User: The target is a bacterial HTH merR-type domain-containing protein.

Target sequence: MMADGTLITIREIVKRHNVTSFTVNHYTDIGLLNVVSKKKNVRLYDASEVKERLKRIVELKDQGYPLRLIRMELLKG

Starting antibody Fv, with heavy (HC) and light (LC) chains each numbered sequentially: VH: QVQLQESGPGLVQPSQSLSITCTVSGFTSKIGSDHWVRQSPGKGLEWLGVIYGDGKTYYNAAFISRLSISKDNSKSQVFFKMNSLQTNDTAIYFCVRRNGFDEEEDYWGQGTLVTVSA VL: DVLMTQTPLSLPVSLGDQASISCRSSQTLVDSYGYTYLEWYLQKPGQSPKLLIYKVSNRASGVPDRFSGSGSGTDFTLKISRVEAADLGVYYCFQTLQYPYTFGGGTKLEIK

Expert: All structures and binding effects here are computed, not measured.

User: Could LC Y35N weaken the interaction with the target?

Expert: Unlikely; predicted binding stays similar, so the starting design stands. In CDR-L1, LC Tyr35 rests against target Ile30, whereas the smaller, polar asparagine only grazes target Arg71. HC Tyr52 gains contact with target Pro66. The ring at LC position 35 seems dispensable.

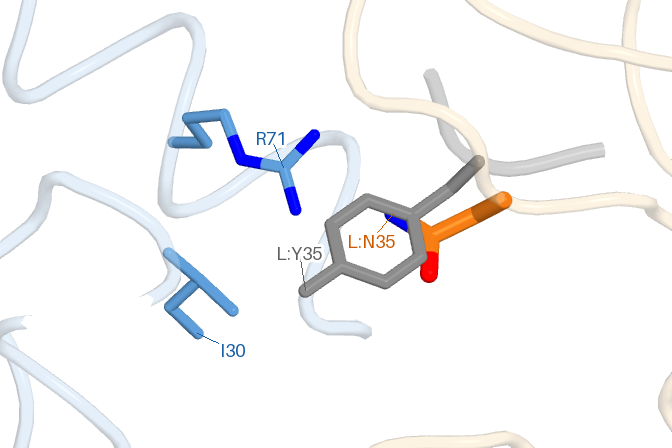
LC Y35N near target Ile30 and Arg71, with the old side chain gray, the new one orange and target residues blue. Each close-up shows one of several predicted models, with close polar atoms joined by dashes; only those that persist from model to model count as bonds in the text.

User: Is binding impaired by HC S33A/D54V with LC T96R?

Expert: Yes, it is predicted to be severely impaired, and the swaps are dropped. Originally, HC Ser33 brushes target Gly64, HC Asp54 hydrogen-bonds to target Gln63 and Tyr65, and LC Thr96 hydrogen-bonds through backbone to target Arg68. The variant has no reliable placement. Valine cannot make aspartate's side-chain bonds, and the new arginine might repel target Arg68, but neither effect is isolated.

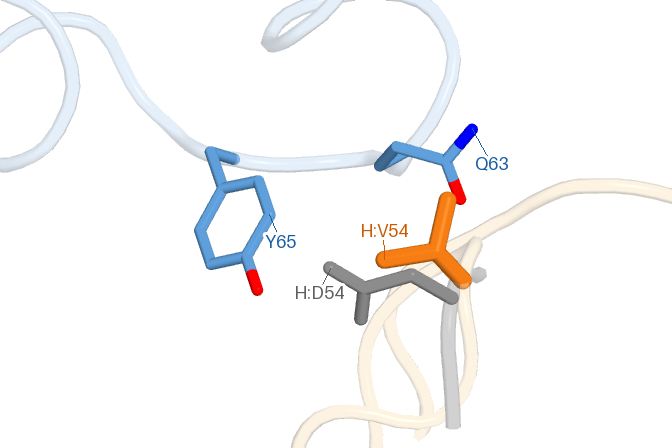
HC D54V laid onto the earlier design's pose, beside target Gln63 and Tyr65.

User: Where does HC S33G stand relative to the best design so far?

Expert: Ahead in predicted binding, so it is carried forward. Serine only brushes target Gly64, while glycine forms a backbone-to-backbone hydrogen bond with it. Removing the side chain probably lets CDR-H1 approach the target loop more closely. In CDR-H3, the backbone bond to target Leu67 passes from HC Phe101 to HC Gly100. Contact with target Pro66 shifts from HC Glu103 to HC Tyr52.

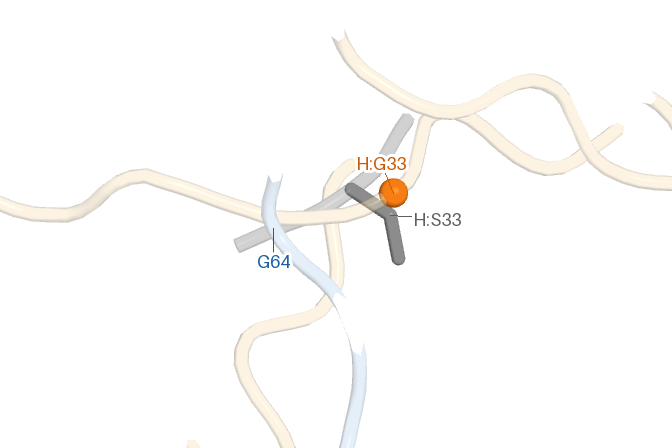
HC S33G beside target Gly64.

User: Does HC G32Y/Y52H compromise recognition of the target?

Expert: Yes, heavily, according to the prediction, which finds no dependable binding arrangement. Both swaps are discarded. HC Gly32 lies lightly against target Gln63 and Gly64, while HC Tyr52, in CDR-H2, covers target Gly64, Tyr65, Pro66 and Leu69. The smaller, more polar histidine may cover that patch poorly, though this pair cannot separate the causes.

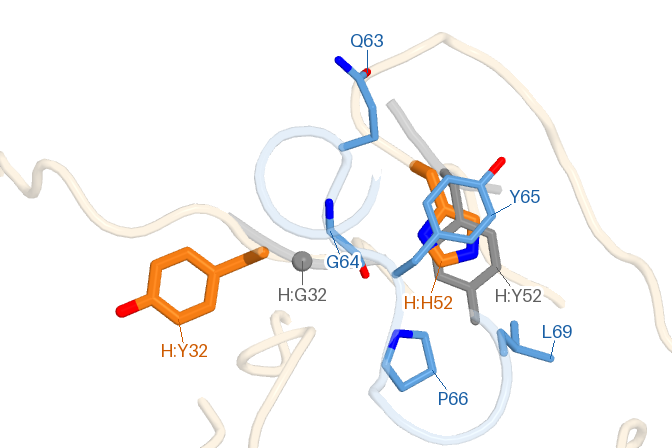
HC G32Y/Y52H with target Gln63, Gly64, Tyr65, Pro66 and Leu69.

User: Is HC I31G with LC Y35I likely to hurt the interaction?

Expert: No, it is expected to help, and this becomes the best design so far. HC Ile31 leans on target Asp62, whereas glycine just skims target Lys61 and Gly64. LC Ile35 keeps the tyrosine's contact with target Ile30. Removing a greasy group beside an acid and pairing two isoleucines are both plausible gains, but neither is tested alone.

HC Phe101 also trades target Ile57 for Ile30 and takes back the bond to target Leu67, while the bond from HC Gly33 to target Gly64 disappears.

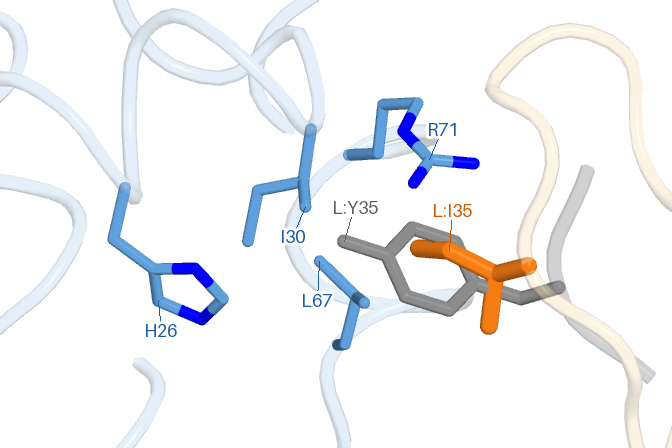
LC Y35I among target His26, Ile30, Leu67 and Arg71.

User: Could HC G32Y/G55D/E104V weaken the interaction?

Expert: Unlikely; it should strengthen it in the model, and all three swaps are kept. HC Tyr32, like the glycine, only grazes target Gln63 and Gly64, and HC positions 55 and 104 make no steady contact before or after.

The benefit may be indirect: HC Lys30 gains a salt bridge to target Asp62, and HC Gly31 a backbone bond to the same residue. These may outweigh HC Phe101 losing its Ile30 contact and Leu67 bond on the target. Tolerance of G32Y here also casts suspicion on Y52H in the earlier pair, although the backgrounds differ.

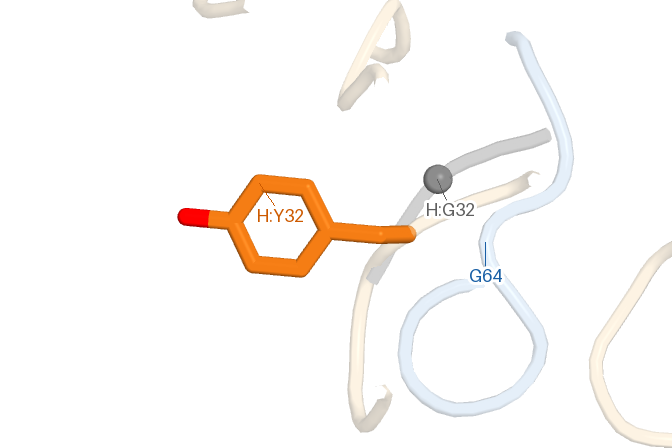
HC G32Y beside target Gly64.

User: Is binding impaired by HC Y52W/G100L/F101Y?

Expert: Yes, predicted binding falls sharply, so none is kept. HC Trp52 loses the tyrosine's contact with target Leu69. HC Leu100 brushes target Pro66, but no longer Leu67. HC Phe101 nestles among target Tyr27, Leu32, Lys61, Leu67 and Ile70; tyrosine hydrogen-bonds to that Tyr27 but loses Leu32.

LC Asp31 gives up its salt bridge to target Arg71, which hydrogen-bonds to LC Tyr33 instead. HC Tyr58 loses target Leu69, and HC Asp102 its bond to target His26. The combined bulk may unseat the binder.

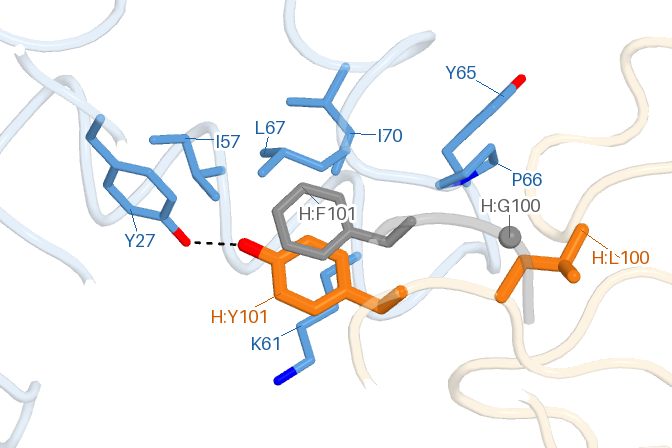
HC G100L/F101Y among target Tyr27, Ile57, Lys61, Tyr65, Pro66, Leu67 and Ile70.

User: Where does HC D54E stand against the best design so far?

Expert: Level in predicted binding, so it is not adopted. The longer glutamate loses the aspartate's hydrogen bonds and packing with target Gln63 and Tyr65. HC Lys56 settles against that tyrosine, perhaps compensating. The aspartate's bonds therefore look nonessential.

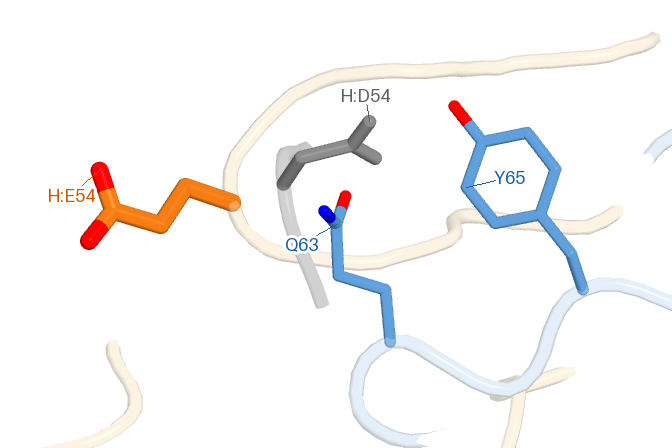
HC D54E near target Gln63 and Tyr65.

User: Does HC K30R/D102N compromise recognition?

Expert: No, modelled recognition is about the same, and the best design so far stays. HC Arg30 touches target Asp62 without the lysine's salt bridge, and HC Asn102 loses the aspartate's bond to target His26. HC Phe101 trades packing against target Leu67 for contact with Ile30 and a backbone bond to Tyr65, which may offset those losses.

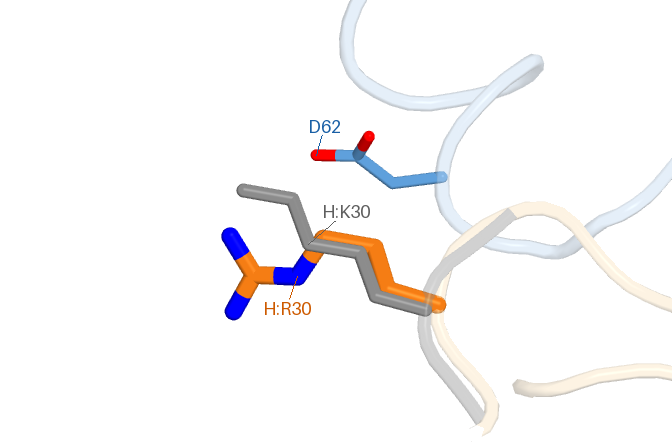
HC K30R beside target Asp62.

User: Is LC Y33W likely to hurt the interaction?

Expert: No, predicted binding hardly changes, and the tyrosine stays. Both rings lie against target Ile30, Gly31 and Arg71. A flat aromatic face seems to suffice in this part of CDR-L1, with little to gain from enlarging it.

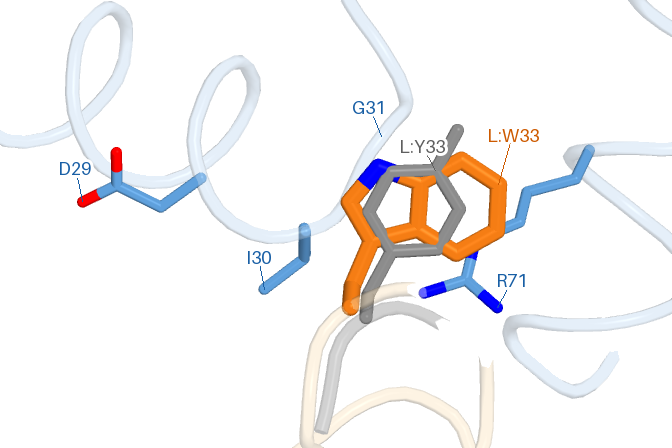
LC Y33W with target Asp29, Ile30, Gly31 and Arg71.

User: Could HC G31A/Y32L weaken the interaction?

Expert: Yes, it likely weakens it in the model, so the pair is dropped. HC Ala31 presses against target Asp62 and Gln63 but loses the glycine's backbone bond to Asp62. HC Lys30 loses its contact and salt bridge there too. HC Leu32 skims target Gln63 and Gly64, as the tyrosine does. Even a methyl group may disturb this close approach, though the leucine could also alter the loop.

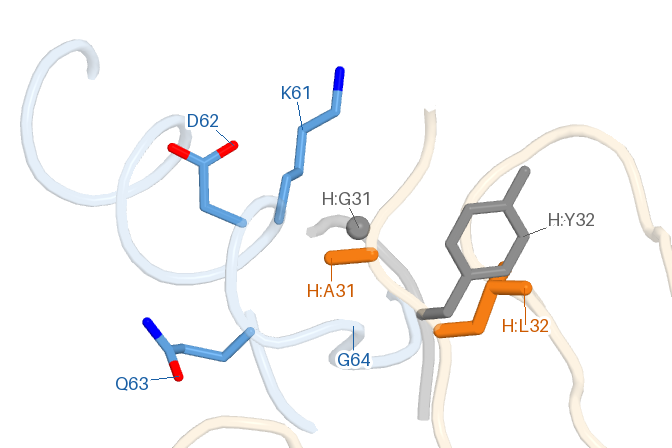
HC G31A/Y32L with target Lys61, Asp62, Gln63 and Gly64.

User: Is binding impaired by HC K30R/G53A?

Expert: No, it is predicted to be preserved, without a gain to carry forward. This time HC Arg30 keeps the salt bridge to target Asp62. HC Ala53 retains the glycine's backbone bond to target Gln63 and adds packing against it, so there appears to be room for a methyl group.

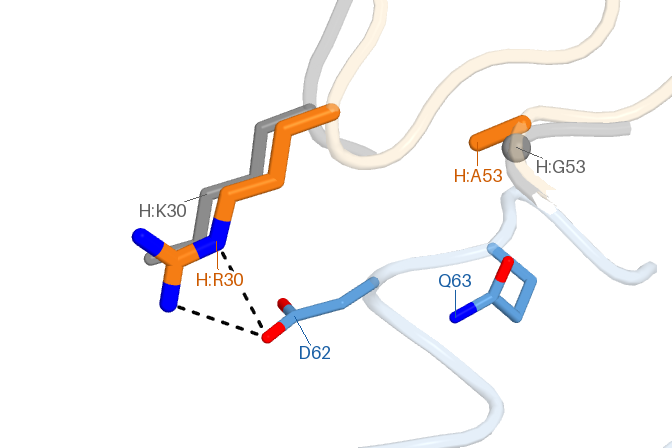
HC K30R/G53A beside target Asp62 and Gln63.

User: Where does LC L97S stand relative to the best design so far?

Expert: Level in computed binding, so the leucine remains. Either residue in this CDR-L3 position makes a backbone hydrogen bond to target Arg68, which probably explains why the side chain matters little here.

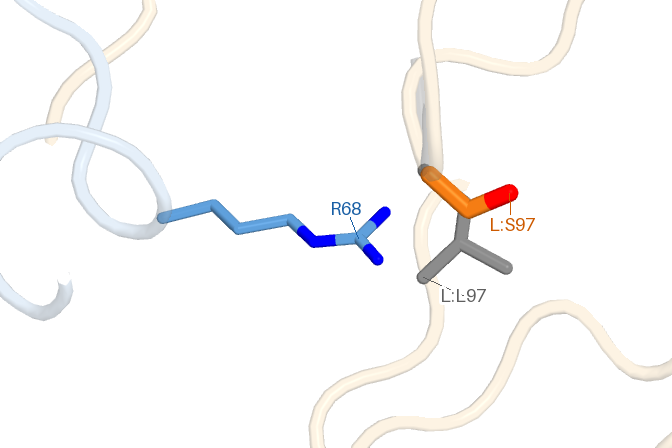
LC L97S beside target Arg68.

User: Does HC Y52F with LC L97P compromise recognition?

Expert: Yes, predicted recognition suffers, and neither swap is kept. HC Phe52 covers target Gly64, Tyr65, Pro66 and Leu69 just as tyrosine does. LC Pro97 loses the bond to target Arg68 and only grazes it. Proline constrains the backbone in a way leucine and serine do not, making it the likelier cause, though the missing tyrosine hydroxyl could contribute.

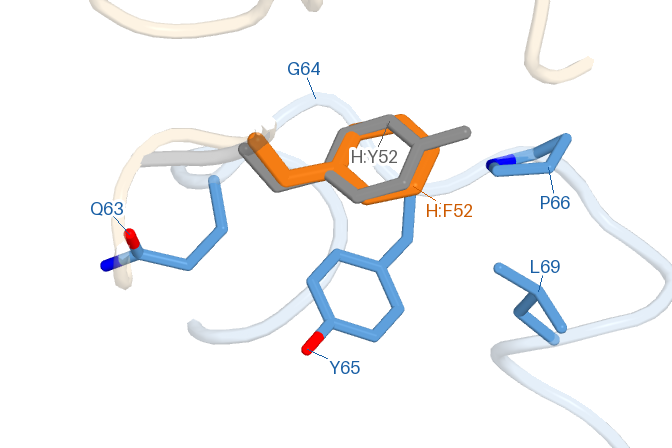
HC Y52F with target Gln63, Gly64, Tyr65, Pro66 and Leu69.

User: Is HC K30Y/Y32H/Y52I likely to hurt the interaction?

Expert: Yes, it is expected to hurt greatly, and it is set aside. The swaps remove the charge facing target Asp62, change the ring grazing Gln63 and Gly64, and replace the ring spanning Gly64, Tyr65, Pro66 and Leu69 with a branched side chain. No trustworthy placement emerges, so new contacts cannot show which matters most.

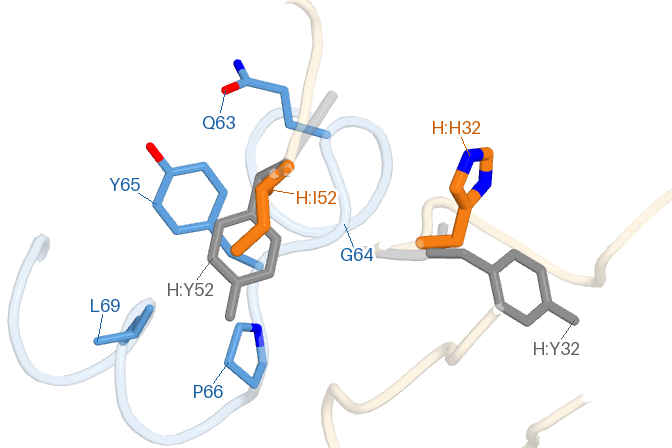
HC Y32H/Y52I with target Gln63, Gly64, Tyr65, Pro66 and Leu69.

User: Which design is best overall?

Expert: The one carrying HC I31G/G32Y/S33G/G55D/E104V and LC Y35I. Its predicted binding is far better than the starting design's, and its interface is modelled with confidence.

Final sequence: VH: QVQLQESGPGLVQPSQSLSITCTVSGFTSKGYGDHWVRQSPGKGLEWLGVIYGDDKTYYNAAFISRLSISKDNSKSQVFFKMNSLQTNDTAIYFCVRRNGFDEVEDYWGQGTLVTVSA VL: DVLMTQTPLSLPVSLGDQASISCRSSQTLVDSYGITYLEWYLQKPGQSPKLLIYKVSNRASGVPDRFSGSGSGTDFTLKISRVEAADLGVYYCFQTLQYPYTFGGGTKLEIK

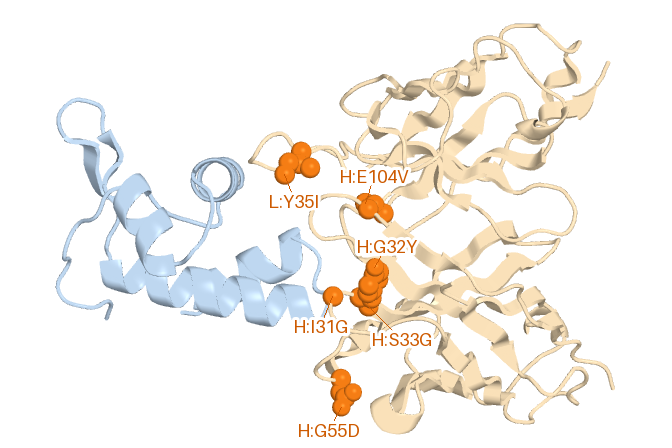
The final complex, with the target pale blue, the binder pale orange and side chains that differ from the start as orange spheres.

User: What does this target want from a binder?

Expert: The predictions favor close backbone contact along the target loop and the helix end before it, from Asp62 to Gly64. That means glycine at HC 31 and 33, and glycine or alanine at HC 53. Lysine or arginine at HC 30 can pair with target Asp62.

They also favor keeping HC Tyr52 over target Gly64 to Pro66 and Leu69, with HC Tyr58 and LC Tyr99 also against that leucine. HC Phe101 suits the largely hydrophobic site around target Leu67 and Ile70. On the light chain, an aromatic at position 33 and Ile35 cover target Ile30, Asp31 pairs with target Arg71, and the backbone at position 97 bonds to target Arg68.

The changes to avoid are replacing HC Tyr52, enlarging HC Gly31, adding bulk at HC 100 and 101, and placing proline at LC 97 or arginine at LC 96. Each is predicted to lose only in combination with other swaps, so its individual cost remains uncertain.